# Designing a Minibinder Against an Acyl Carrier Protein

The target was an acyl carrier protein from Streptosporangiales, possibly a single domain of it. The binding site was a mostly helical patch with both hydrophobic and charged side chains, and the binder was a 94-residue miniprotein. All structures and binding outcomes described here were computed, not measured.

Target sequence: MSGPVDVERVVHQIICDILGQTPDELGTEQPLAAHGWDSLASLEGLAVLESELGVALDLRAFHAAHTVRQMADLVAGELTLKANTR

Starting binder sequence: QSKEEEKKIFKRKLRIVIELMYNEVLAKFGEDNGEYEDDFFIDEEVLEEFEEELEEIIEEYVEENEDEVSFAKQARGILKKFKAKLKKLIKKKR

A model of the two together, with the target as the first chain:
Amino acid sequence: MSGPVDVERVVHQIICDILGQTPDELGTEQPLAAHGWDSLASLEGLAVLESELGVALDLRAFHAAHTVRQMADLVAGELTLKANTR
Amino acid sequence: QSKEEEKKIFKRKLRIVIELMYNEVLAKFGEDNGEYEDDFFIDEEVLEEFEEELEEIIEEYVEENEDEVSFAKQARGILKKFKAKLKKLIKKKR
Repeated sequence: MSGPVDVERVVHQIICDILGQTPDELGTEQPLAAHGWDSLASLEGLAVLESELGVALDLRAFHAAHTVRQMADLVAGELTLKANTR
Repeated sequence: QSKEEEKKIFKRKLRIVIELMYNEVLAKFGEDNGEYEDDFFIDEEVLEEFEEELEEIIEEYVEENEDEVSFAKQARGILKKFKAKLKKLIKKKR
């Protein structure tokens, strides 16, 4: 239960919550824009992700991601960097 | 100190989001009218007043809210209202 963080799963749930959709309705490789994702959603989504996962991401890069999978890759990369900067 | 840095970063994110929102509105308006976005514009002075008003409101929220998620959620709600106003300010060639 308290095992390693599954970044993609956490990101997927957060994005779905913001869109008001279930994980079954939004595949992790589906275009977010087709589900109504826009720059305003990115503002809220990034804030939630940064708060829950303890990362800091560039907003333009985050919004440029087309899918949940791409967003999760950005987050995972930053989590690796954070873990190594002691 | 760290809180002040977070507020500065958030305000910078707001300016970026406003820029992105502006481009999205113009691109959508051009698409809906079968034209390129450069056939549409918003008066630069009107846009500046719009952005100043938004920044003032957001600064008040930044000072009253202690949580970046709360800032972002409130800002998104405010920005939705401003996006609707922005759409009404678009002028097109005839």

The site included the target's hydrophobic L40, L43 and L59, acidic D38, E44 and E50, and polar S39, R60 and H63. The binder faced it with helices 1 and 3. Each mutant was built from, and compared with, the best design so far, initially the starting binder. Replacements always refer to binder residues.

## 1. E68F+A75W

The E68F+A75W mutant was predicted to bind less tightly than the starting design. Binder E68 had lain near the like-charged target E50. Phenylalanine removed that pairing but found no steady contact, while W75, like the alanine before it, only grazed target L43. Binder K13 and L14 also lost their packing on target L59 and L43, respectively. The added bulk apparently bought no useful contact, though neither replacement could be blamed individually.

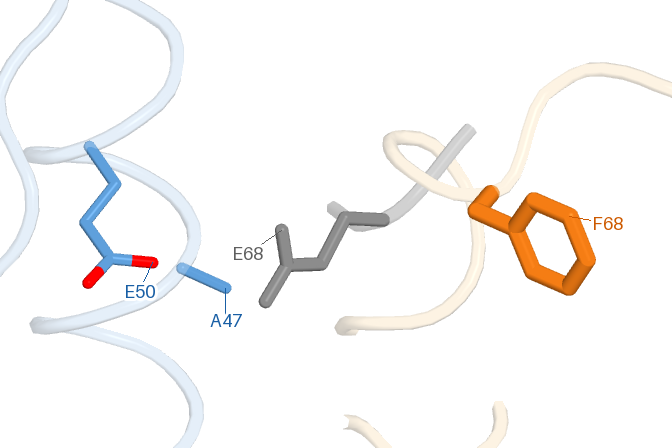
E68F is shown near target A47 and E50, with the old side chain gray, the new one orange and target residues blue. In every panel, a dashed line is a polar contact in that particular model; the text counts only contacts that most of the models share.

## 2. L20F

In the L20F mutant, the modelled interaction was weakened. Binder L20 had rested against target S39 and H63. The phenylalanine kept these contacts and reached target R60, but binder V17 lost touch with target L59. The ring may have fitted these particular surroundings less well despite its longer reach.

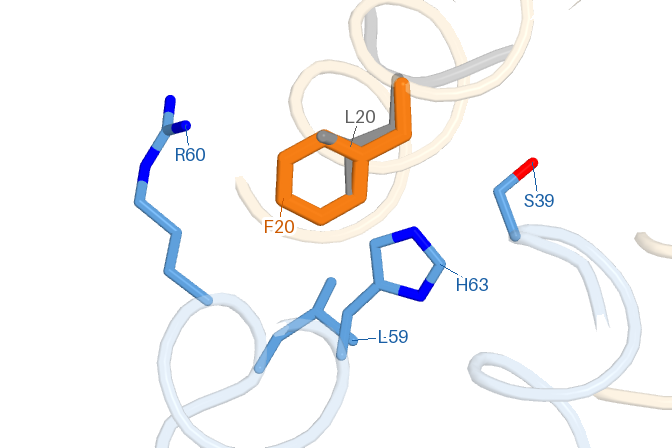
L20F is shown with target S39, L59, R60 and H63.

## 3. R76K

The R76K mutant was expected to bind about equally well and was not retained. Like arginine, lysine lay against target L40 and E44 and formed a salt bridge with E44. Contact with target A41 disappeared, as did that between binder L14 and target L43. Arginine's guanidinium group therefore seemed dispensable here.

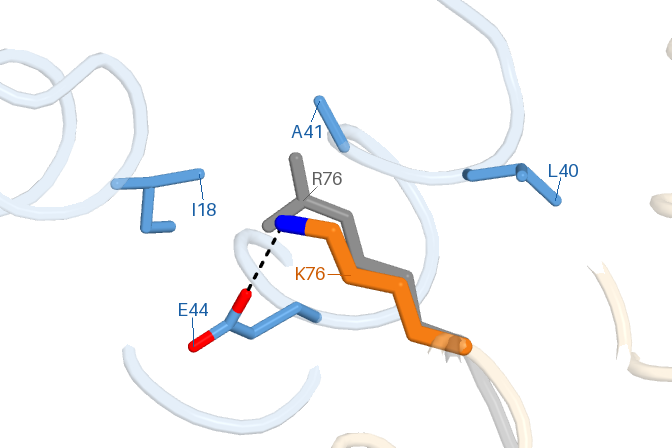
R76K is shown with target I18, L40, A41 and E44.

## 4. V17T

Introduced into the binder, V17T left the predicted affinity about the same and was not kept. Valine had nestled among target S39, L40, L43 and L59, and threonine retained all but L59. The two side chains have similar branched shapes, which probably explained why a hydroxyl was tolerated.

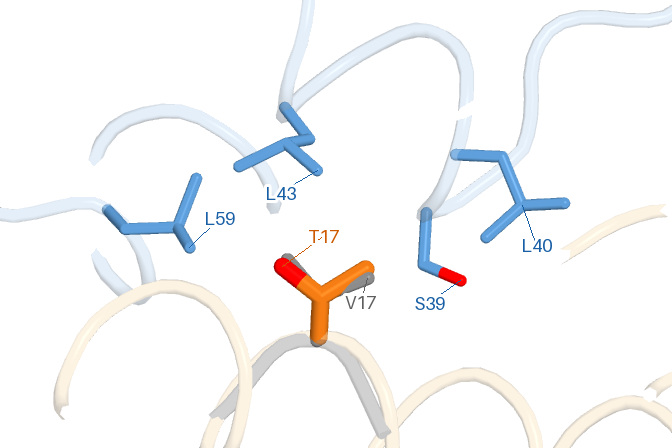
V17T is shown with target S39, L40, L43 and L59.

## 5. L79Q

L79Q appeared to compromise predicted binding severely. Glutamine still touched target L40, but it put a polar amide where leucine had supplied a hydrophobic partner, a likely cause of the loss. Binder L14 and V17 also parted from target L43 and L59, respectively. New contacts did not compensate: binder A72 reached target E44, and binder R76 hydrogen-bonded to the backbone of target I18.

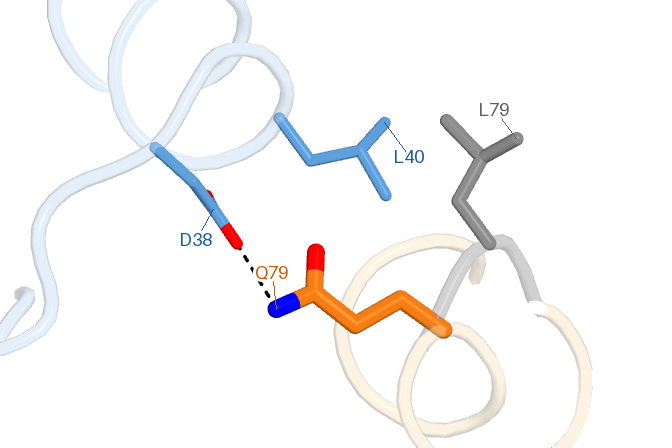
L79Q is shown with target D38 and L40, with the old binder laid onto the new pose.

## 6. E24Q+E68R

The binder was next changed by E24Q+E68R, and a large impairment of computed binding followed. Although close to the like-charged target D38, binder E24 had hydrogen-bonded to target H63 and to both the side chain and backbone of target S39. Glutamine lost this network and merely brushed D38. Meanwhile, R68 formed a salt bridge with target E50, and the backbone of binder V17 bonded to S39. The lost network plausibly outweighed these gains, but the paired replacements left the cause uncertain.

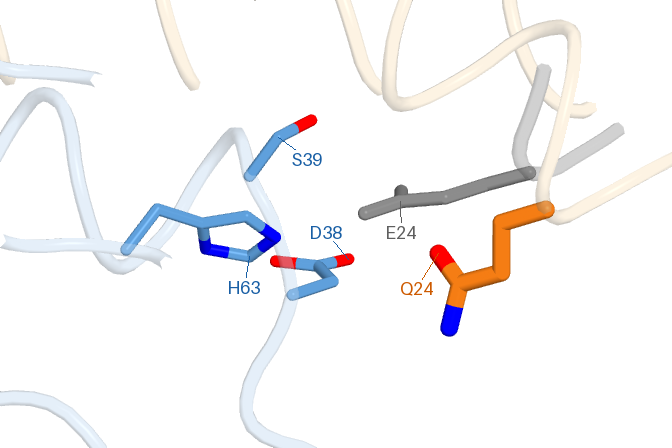
E24Q is shown with target D38, S39 and H63.

## 7. L20A

The L20A mutant was predicted to bind less tightly than the best design so far. Alanine scarcely reached target S39 and H63, against which leucine had packed, although binder E68 gained contact with target A47. Taken with L20F, this suggested that leucine's intermediate size suited position 20 in the starting design.

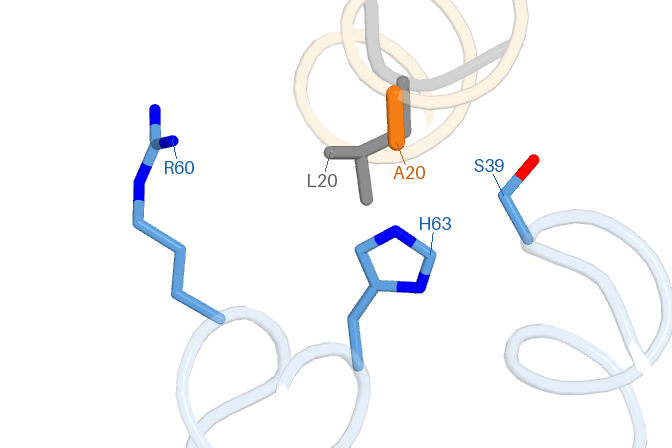
L20A is shown with target S39, R60 and H63.

## 8. E68A+A72Q

In the E68A+A72Q mutant, the computed interaction was weakened. A68 touched target A47 and removed the like charge near target E50, while Q72 kept alanine's contact with target L43 and extended to E44. On helix 1, however, binder L14 lost target L43, and binder V17 lost target S39 and L59. Gains on one helix may have come at the other's expense, through either replacement or both.

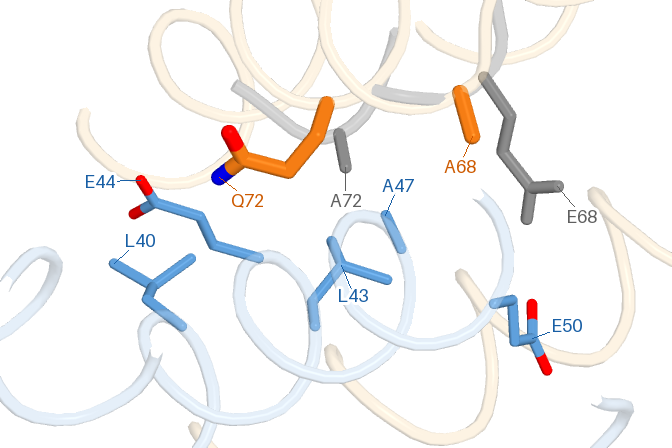
A72Q and E68A are shown with target L40, L43, E44, A47 and E50.

## 9. M21Y

The M21Y mutant was expected to bind far worse. Methionine had packed against target L40. Tyrosine did so too, adding contact with target D38 and a hydrogen bond from its backbone to target S39. However, binder V17 separated from target L59, and binder A72 from target L43. A flexible, nonpolar side chain probably fitted beside L40 better than a bulky ring with a polar tip.

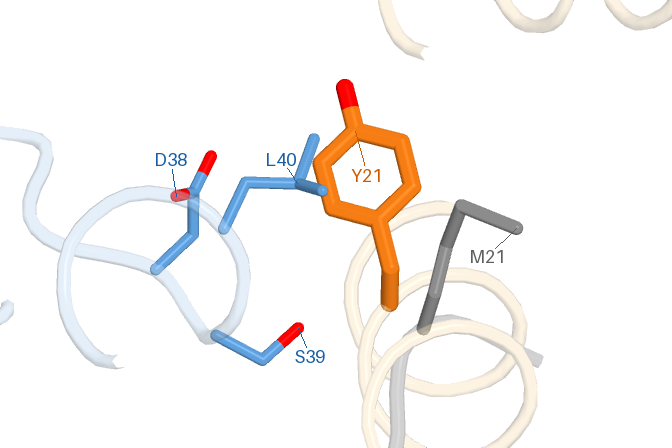
M21Y is shown with target D38, S39 and L40.

## 10. R76V

Introducing R76V roughly conserved the predicted affinity, and the starting design remained the best so far. Valine gave up target A41 and the salt bridge to E44, packing instead on target L40 and L43, while binder A72 lost L43. Arginine, lysine and valine all touched L40, so nonpolar contact may have mattered more than charge at this position.

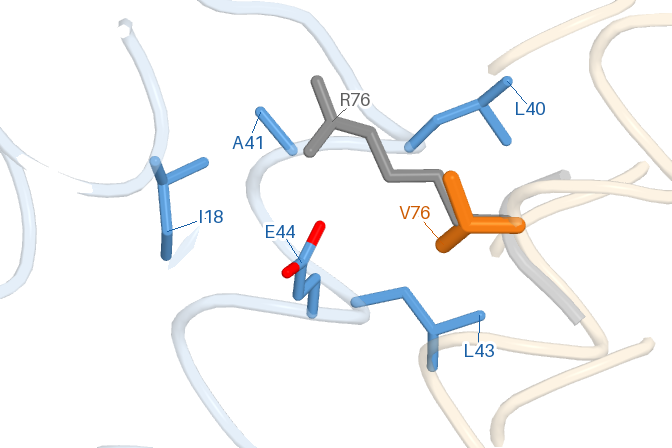
R76V is shown with target I18, L40, A41, L43 and E44.

## 11. F10W

F10W appeared to boost predicted binding, and this mutant became the best design so far. Both the old and new rings made only slight contact with target L43. Elsewhere, binder K80 gained target L40, binder K13 and V17 lost their packing on target L59, and binder A72 lost L43. These contacts did not explain the improvement.

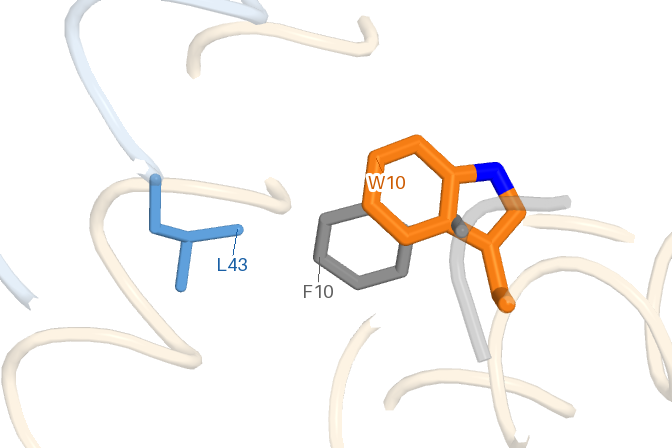
F10W is shown with target L43.

## 12. M21K+E68T

The F10W binder was changed by M21K+E68T, and computed binding was greatly impaired. K21 stayed against target L40 and formed a salt bridge with target D38, but binder K83 lost its own bridge to D38. T68 kept contact with target A47 without the like charge near E50. Binder V17 regained target L59, while binder K80 left L40. A charge beside hydrophobic L40 may have been costly, although a contribution from E68T could not be excluded.

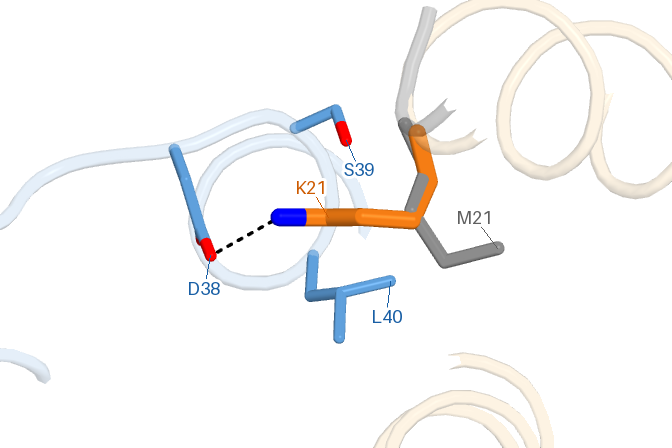
M21K is shown with target D38, S39 and L40.

## 13. K13R+K73R

The K13R+K73R mutant was predicted to bind more tightly than the best design so far, and both replacements were carried forward with F10W. Binder K13 had only skimmed target L46, E50 and L59, whereas R13 formed a salt bridge with E50 and a hydrogen bond to the backbone of target L57. R73 added a salt bridge to lysine's packing on target E44. Binder V17 recovered L59, while binder R76 and K80 lost target A41 and L40, respectively. Arginine's longer reach and broad hydrogen-bonding group probably suited these acidic residues, but neither replacement was tested alone.

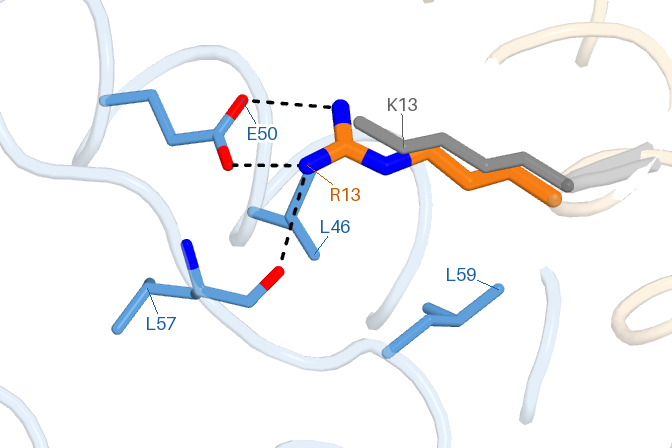
K13R is shown with target L46, E50, L57 and L59.

## 14. Q1P+M21K

In the Q1P+M21K mutant, the predicted interaction was greatly weakened. The complex could not be modelled reliably, so no new contacts could be assigned. Binder Q1, in a loop, had made no steady target contact, whereas M21 had packed on target L40 and bonded through its backbone to target S39. Lysine at position 21 was the likelier cause, having now appeared in both this setback and mutant 12, though never alone.

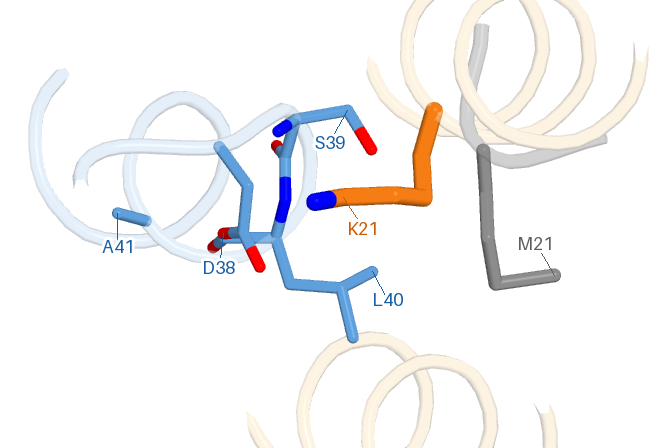
M21K is shown with target D38, S39, L40 and A41, with the mutant laid onto the earlier design's pose.

## 15. L14F

The L14F mutant was expected to bind about equally well and was not adopted. Phenylalanine packed against target L43 as leucine had, while binder V17 and M21 lost their contacts with target S39. Position 14 seemed to accept either hydrophobic shape.

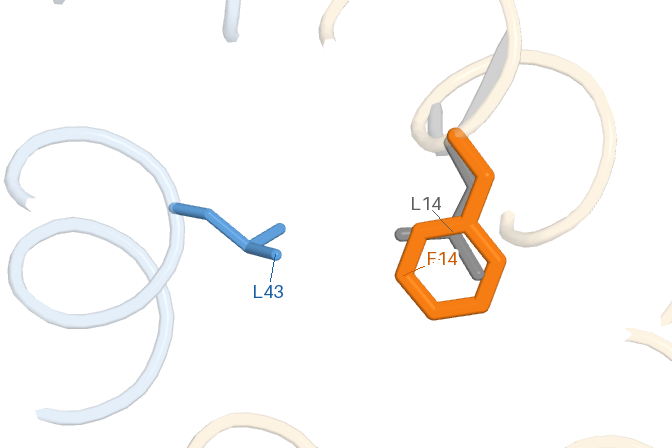
L14F is shown with target L43.

## 16. I16L+L20F

Introduced together, I16L+L20F left the computed affinity about the same, and neither was kept. L16 drew back from target L59 and R60, against which isoleucine had packed, while F20 extended leucine's contact with target H63 to S39 and R60. Binder V17 lost L59, and binder M21 lost both target L40 and its bond to S39. Since L20F alone had fared worse in the starting design, its effect apparently depended on I16L or on the replacements adopted since.

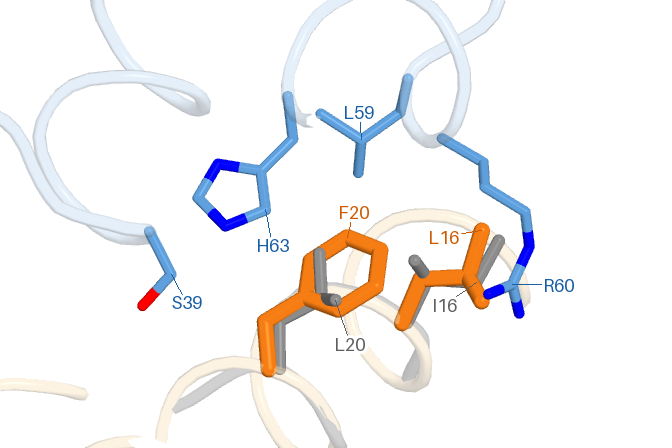
L20F and I16L are shown with target S39, L59, R60 and H63.

## What the predictions favored

The best design overall carried F10W+K13R+K73R. It was predicted to bind far better than the starting design, and its interface was modelled with confidence.

Final binder sequence: QSKEEEKKIWKRRLRIVIELMYNEVLAKFGEDNGEYEDDFFIDEEVLEEFEEELEEIIEEYVEENEDEVSFARQARGILKKFKAKLKKLIKKKR

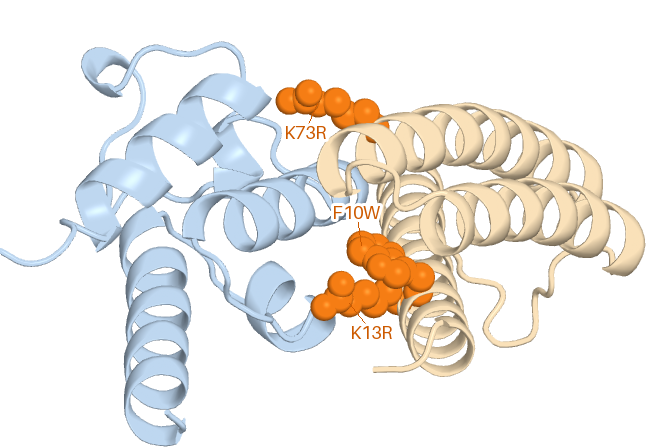
The final complex is shown with the target pale blue, the binder pale orange and side chains that differ from the start as orange spheres.

The predictions favored hydrophobic cover for target L40 and L43, bordered by polar contacts. Binder M21 and L79, both against L40, appeared best left nonpolar. Tryptophan was preferred at position 10, where it rested on L43 in the final model, though the reason remained unclear. Leucine was the safest choice at position 20, beside target H63. Position 14 tolerated leucine or phenylalanine, position 17 valine or threonine, and position 76 arginine, lysine or valine.

Among the polar contacts, the models favored arginines at binder positions 13 and 73 together, facing target E50 and E44, and appeared to favor keeping E24 bonded to target S39 and H63. Binder E19 and K83 supplied salt bridges to target R60 and D38, but were never varied.

The predictions argued against glutamine at position 79, alanine at 20, and tyrosine or probably lysine at 21. Every mutant that removed the like charge at position 68 also fared worse, although each carried a second replacement. An extra contact or salt bridge was therefore not enough to improve predicted binding when the surrounding packing or hydrogen bonds suffered.